Substitutions in a minibinder against RepB

The target was plasmid replication protein RepB, from Gammaproteobacteria.

Target sequence: MRLDQLRLLFEAGNLMAAEIVAAPLEPGPAPRWSCQFRRRNGATVTLDLNRKRQGMEVVRIFNSLDAAFSACQAVGFKTVNVYGD

Starting binder sequence: SVGEDDVDYNDPSVKLLKRLMKKYPRAIKKLMKKHGLSEKELKFIFYVMMQPDLPLDSKEQKKAGDDLLKLIAALVDADRAGDQKKLDQLENN

The predicted pose of the binder on its target:
């Protein structure tokens, strides 16, 4: 889902938790991070890019934990759970 | 697919839209007029956009939905901030 959609889900009270998840399989200088959110109905949705690629949603990947946290704050969360690899 | 009769009007996202339609009717009605939408169609479009796996089927609905998201986000932000000048701009433009 796009950031503007997630902000409105948060404002409506449909998001219960924010989670930052490490990309588990990339050997490299730094881990990469994605953001996901738990809906009130138990489903999990990801923060995606504003633009689709080849008609498909693309998960937004962050090169730092600080950037991923800032995205979760932009949705409306003050606290998040972080899951490393 | 989801039809208008499948919309959960008690869903918190639909309740948010209903509240903003009541509080900021000029801004919402202007968007409805621009896209030729009824209130029922507006609620349907917003409901589908707030679902993770339910795409809107038409270009017209997708365009209306994108405009609606931008407007609702601007109204929510201005309302939370108490920014009466911004609220007046959104209602009067």
């Amino acid at each position: 889902m796009r950031l503007d959609q997630l902000r409105l889900l948060f404002e409506a009270g449909n998001l219960m938790a924010a989670e930052i998840v490490a990309a588990p399989l990339e050997p490299g200088p730094a881990p990469r991070w994605s953001c996901q959110f738990r809906r009130r109905n138990g489903a999990t949705v990801t923060l995606d890019l504003n633009r689709k690629r080849q008609g498909m949603e693309v998960v937004r990947i962050f090169n730092s934990l600080d950037a991923a946290f800032s995205a979760c704050q932009a949705v409306g969360f003050k606290t998040v759970n972080v899951y490393g690899d | 697919s989801v039809g208008e009769d499948d919309v959960d009007y008690n869903d918190p996202s639909v309740k948010l839209l209903k509240r903003l339609m009541k509080k900021y009717p000029r801004a919402i009605k202007k968007l409805m007029k621009k896209h030729g939408l009824s209130e029922k169609e507006l609620k349907f479009i917003f409901y589908v956009m707030m679902q993770p796996d339910l795409p809107l089927d038409s270009k017209e609905q997708k365009k209306a939905g994108d405009d609606l998201l931008k407007l609702i986000a601007a109204l929510v932000d201005a309302d939370r901030a108490g920014d009466q000048k911004k609220l007046d701009q959104l209602e009067n433009n």

All structures and outcomes below were computed predictions, and none was confirmed by experiment.

Candidate 1. R80D was made in helix 4 of the starting binder, the first template. That binder had no reliable placement on the target, so the partners of R80 were unknown. Relative to the template, R80D made a poorer predicted binder. The candidate could not be placed either, leaving the cost of the charge reversal unexplained.

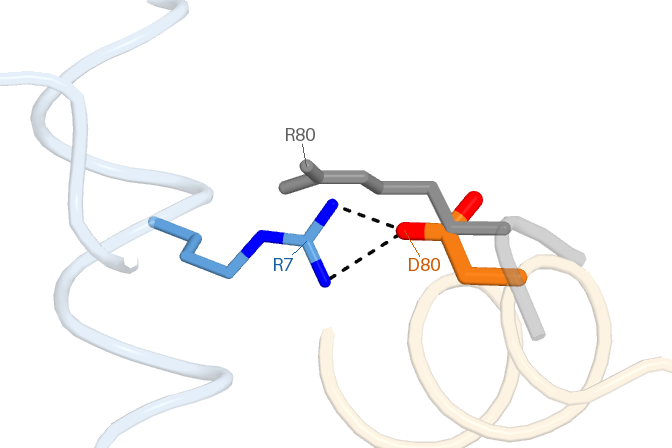
R80D near target R7, with the old side chain in gray, the new one in orange and the target in blue. The close-ups each come from a single predicted structure, whose polar contacts are dashed; some don't hold up in repeat predictions, and the text doesn't count them.

Candidate 2. M50H replaced a helix 3 methionine whose contacts were likewise undefined. The M50H form was predicted to grip the target less tightly. Its position remained uncertain, so no contact accounted for the result, although a polar ring may be a poor substitute for a flexible, nonpolar chain here.

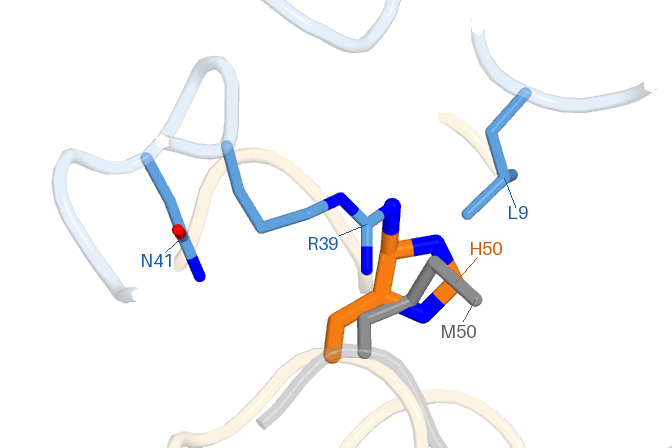
M50H with target L9, R39 and N41.

Candidate 3. L69V shortened a helix 4 leucine that had no assignable partners. With this substitution, predicted affinity for the target rose. The binder now adopted a well-defined position, with V69 against target D4. Valine may have let helix 4 seat more comfortably, but without a reliable view of the leucine the reason stayed open. This candidate became the template.

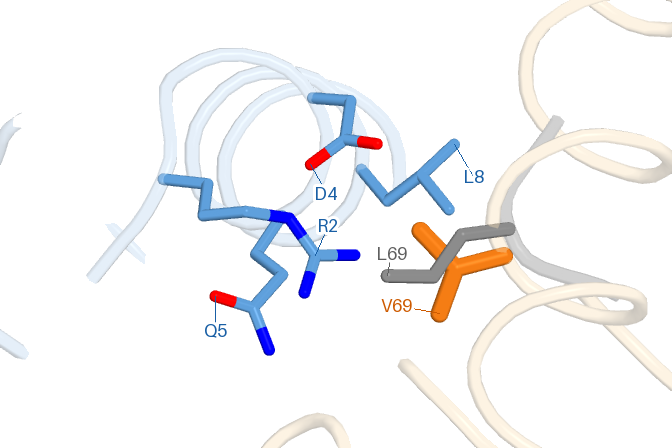
L69V with target R2, D4, Q5 and L8.

Candidate 4. V76K put a positive charge in helix 4, where valine had rested against target E11. Compared with the template, it gave a poorer binder in the prediction. The complex became uncertain, with no dependable pairing of lysine and E11. The site probably suited a compact, nonpolar group lying along the carbon portion of the glutamate.

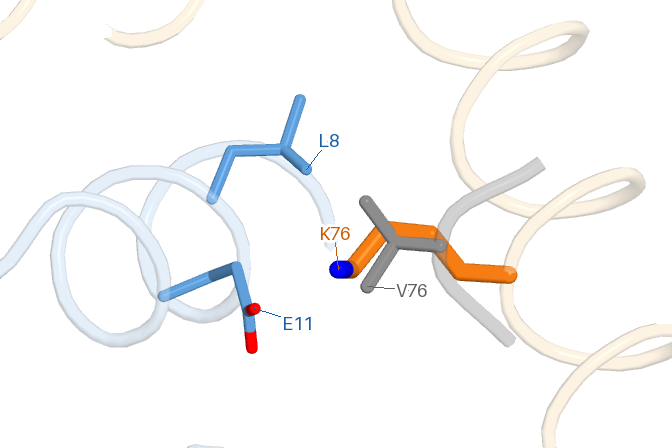
V76K with target L8 and E11.

Candidate 5. S13L+P52E changed a helix 1 serine that hydrogen-bonded to target N14 and a loop proline that lay against target M1 and V45. This form was modelled as holding the target less tightly. No clear binding arrangement remained. Removing the hydroxyl or placing a charge beside nonpolar residues could each have hurt, and the effects could not be separated.

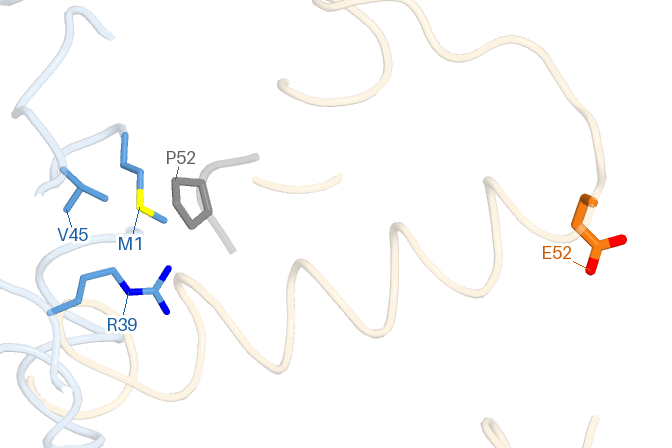
P52E with target M1, R39 and V45.

Candidate 6. P12T replaced a helix 1 proline that touched target A12 and N14. After this change, computed affinity held about steady. T12 kept the A12 contact, reached target R40 and hydrogen-bonded to N14, while binder V69 met target L8. However, binder D11 and S13 lost their hydrogen bonds to N14, as did the M50 backbone to target R39. Gains and losses apparently cancelled, and the template was kept.

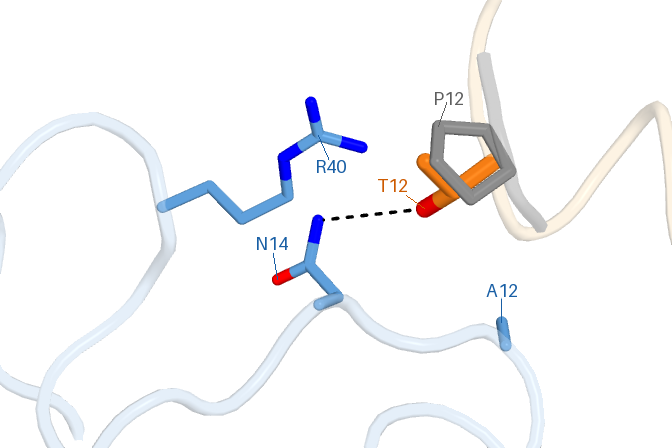
P12T with target A12, N14 and R40.

Candidate 7. V69M lengthened the helix 4 residue that leaned on target D4. Relative to the template, it made a roughly equivalent predicted binder. M69 touched target D4, Q5 and L8, but the salt bridge from binder D66 to target R2 disappeared, perhaps offsetting the wider packing. Since methionine was tolerated, size alone did not explain the earlier advantage of valine over leucine. V69 stayed.

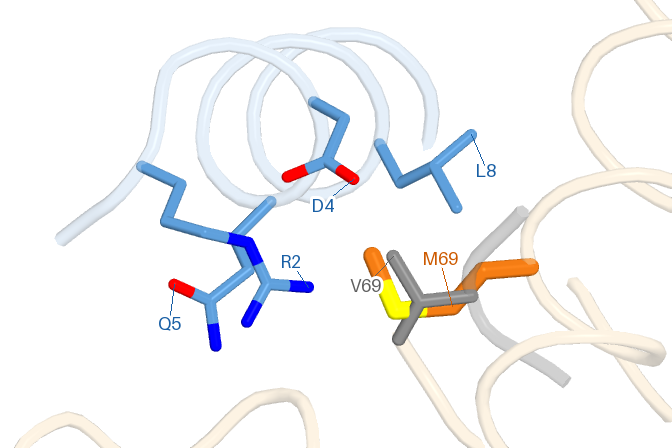
V69M with target R2, D4, Q5 and L8.

Candidate 8. M49W+R80V altered helix 3, where the M49 backbone hydrogen-bonded to target Q5, and helix 4, where R80 formed a salt bridge with target E11. This form was predicted to grip the target far less tightly. It could not be positioned with confidence. Valine could not supply the salt bridge, and tryptophan may have crowded the area around Q5, but neither effect was isolated.

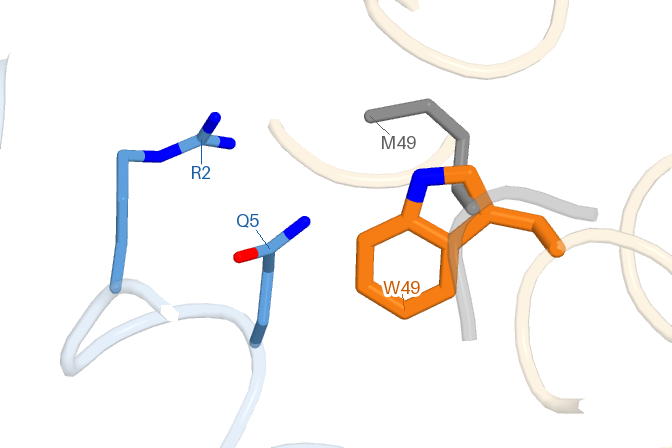
M49W with target R2 and Q5.

Candidate 9. D77W replaced the helix 4 aspartate that formed a salt bridge with target R7. With the binder so modified, its expected affinity fell. Its placement also became unreliable. Tryptophan can stack against arginine, but here the ring seemed unable to stand in for the negative charge.

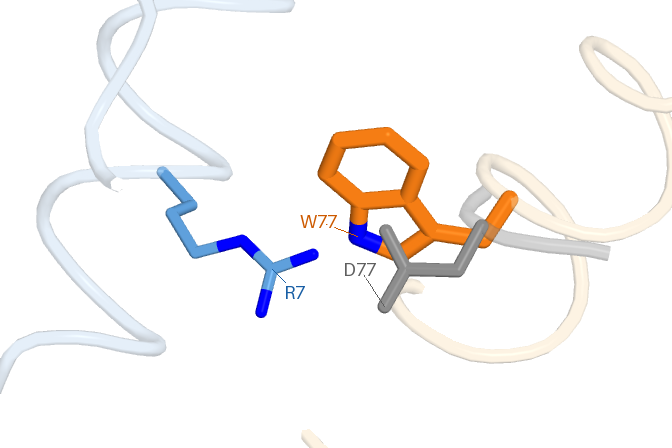
D77W with target R7.

Candidate 10. M49H+Q51N changed the helix 3 methionine whose backbone bonded to target Q5 and a loop glutamine that grazed target R39. Against the template, the pair made a much poorer predicted binder. No trustworthy contacts emerged. Both candidates with a ring at position 49 had now fared badly, hinting at a preference for a flexible chain, although each carried a second substitution.

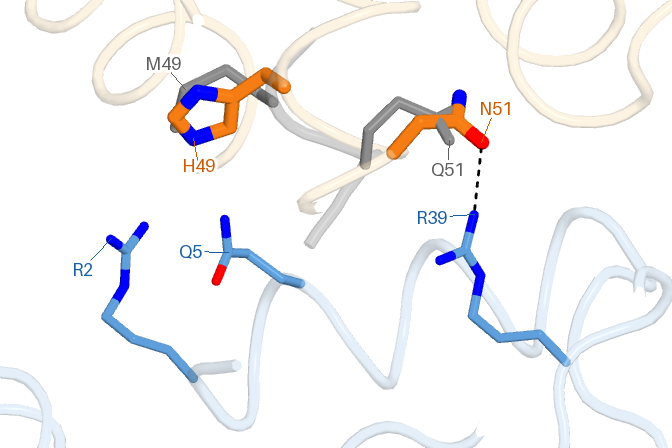
M49H+Q51N with target R2, Q5 and R39.

Candidate 11. I72M exchanged a helix 4 isoleucine that sat against target L8. The I72M form was computed to grip the target more tightly. M72 still touched L8, and binder V69 now reached target Q5 and L8, although binder D11 lost its hydrogen bond to target N14 and binder M50 left L8. The unbranched chain plausibly let helix 4 fit more closely. I72M was carried forward.

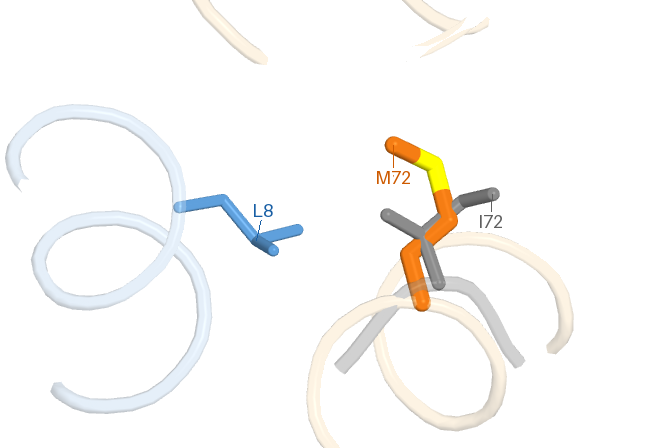
I72M with target L8.

Candidate 12. V69W+V76M enlarged two helix 4 valines, the first in contact with target D4, Q5 and L8, the second with target E11. With these substitutions, predicted affinity fell sharply. The binder no longer had a definite position. Added bulk probably held helix 4 away from the target, with the rigid tryptophan a reasonable suspect, but V76M was never tested alone.

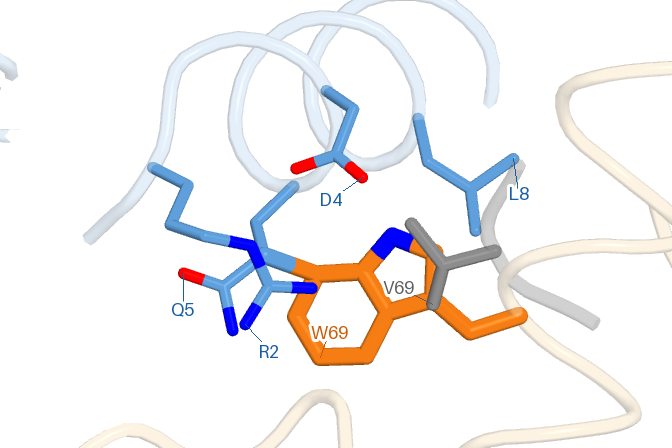
V69W with target R2, D4, Q5 and L8.

Candidate 13. D11S+S13R changed a loop aspartate that now only brushed target N14 and the helix 1 serine that hydrogen-bonded to it. Relative to the template, the result was a far poorer binder as modelled. The complex was too uncertain to assign contacts. A long, charged arginine may have fitted badly beside N14, though loss of the aspartate could also have mattered.

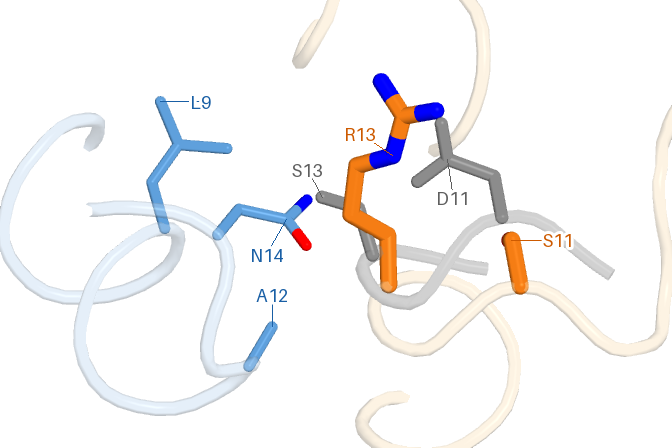
D11S+S13R with target L9, A12 and N14.

Candidate 14. Q51N+A73I replaced the loop glutamine that skimmed target R39 and a helix 4 alanine in marginal contact with target D4 and L8. This form was predicted to hold the target more tightly. N51 hydrogen-bonded to R39, I73 nestled against target D4, R7 and L8, and binder D11 regained its bond to target N14. Either firmer contact could have supplied the gain. The result also suggested that M49H had been the main liability in candidate 10, though the template had since changed. Both Q51N and A73I were kept.

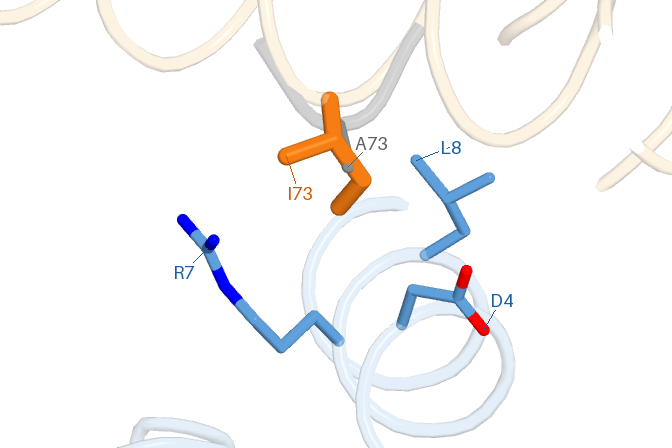
A73I with target D4, R7 and L8.

Candidate 15. F46P replaced a helix 3 phenylalanine that lay on target L8. Following this substitution, computed affinity dropped steeply. P46 made no lasting contact with the target. Binder M49 traded its backbone hydrogen bond to target Q5 for simple packing, binder M50 left Q5, and the bond from binder D11 to target N14 was lost. Besides removing the ring, proline probably distorted the helix, since it lacks a backbone amide hydrogen.

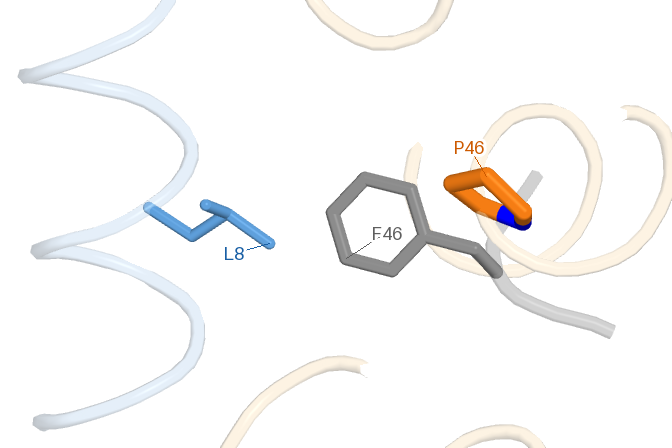
F46P with target L8.

Candidate 16. S13L+M50S changed the helix 1 serine bonded to target N14 and the helix 3 methionine that touched target Q5 and L9 while its backbone bonded to target R39. Compared with the template, the pair made a much poorer predicted binder. L13 met target L8 and L9, S50 bonded to R39 through both backbone and side chain, and binder M49 gained packing against Q5. However, the methionine's packing at position 50 and the hydrogen bonds to N14 vanished, while binder P12 and L16 left target A12 and E11, respectively. The new contacts apparently could not repay these losses, and neither substitution could be blamed alone.

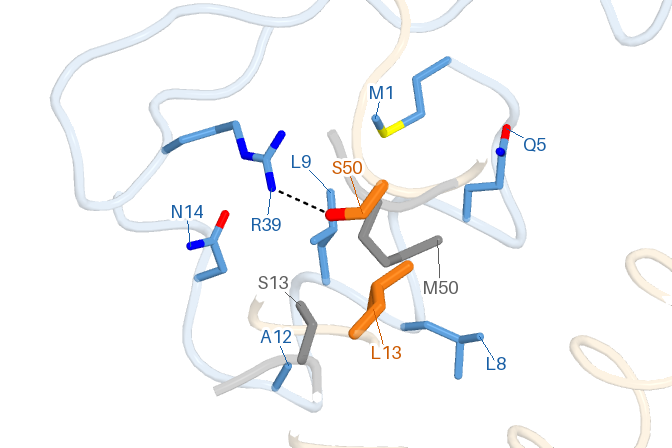
S13L+M50S with target M1, Q5, L8, L9, A12, N14 and R39.

Candidate 17. P55E replaced a loop proline that had no consistent partner on the target. The P55E form was expected to grip the target more tightly. E55 formed a salt bridge with target K52, which no longer sat close to the like charge of binder K62. Target R39 gained a salt bridge with binder D53 and packing from binder P52, while binder M50 regained target L8 but lost its backbone bond to R39. Better charge matching along the loop was the likely cause. This candidate became the template.

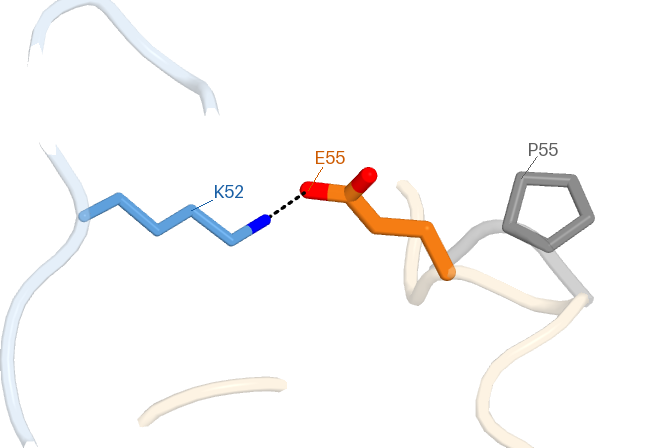
P55E with target K52.

Candidate 18. M50V shortened the helix 3 methionine that spanned target Q5, L8 and L9. With this change, modelled affinity fell. V50 reached only L9, and the salt bridge between binder D53 and target R39 disappeared. Together with the histidine and serine candidates, this suggested that the site needed length and flexibility as well as nonpolar character. M50 was retained.

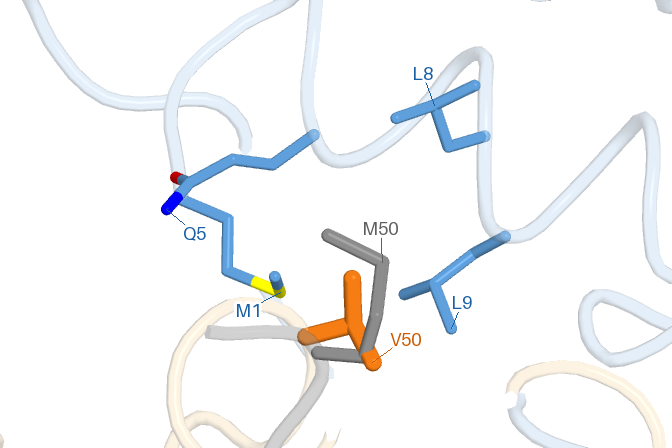
M50V with target M1, Q5, L8 and L9.

The best design overall was candidate 17, which carried Q51N+P55E+L69V+I72M+A73I. It was predicted to bind far better than the starting binder, and its interface was modelled with confidence.

Final binder sequence: SVGEDDVDYNDPSVKLLKRLMKKYPRAIKKLMKKHGLSEKELKFIFYVMMNPDLELDSKEQKKAGDDLVKLMIALVDADRAGDQKKLDQLENN

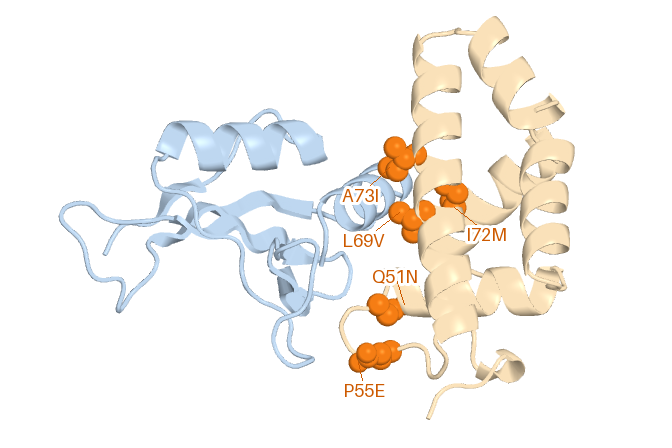
The whole final complex, with the target in pale blue, the binder in pale orange and the side chains that differ from the start as orange spheres.

The predictions favored a nonpolar binder surface fitted around target L8 and its helical neighbors. Binder helix 3 supplied an aromatic F46 and a long, flexible M50, with the M49 backbone bonded to target Q5. Helix 4 supplied valine at 69, where methionine did about as well, methionine at 72, isoleucine at 73 and a compact valine at 76 against target E11. The benefit of I73 was seen only together with N51.

Around that core, the predictions favored complementary charges: acidic binder residues at 53, 55, 66 and 77 facing target R39, K52, R2 and R7, respectively, and binder R80 facing target E11. Small polar side chains at binder 11 and 13 hydrogen-bonded to target N14, while binder P12, L16 and P52 added packing at the edges.

The predictions argued against proline at binder position 46, histidine or valine at 50, leucine at 69, lysine at 76, tryptophan at 77 and aspartate at 80. Rings at 49, large residues at 13, serine at 50, glutamate at 52 and tryptophan at 69 also looked best avoided, with less certainty because each was tried only alongside another substitution.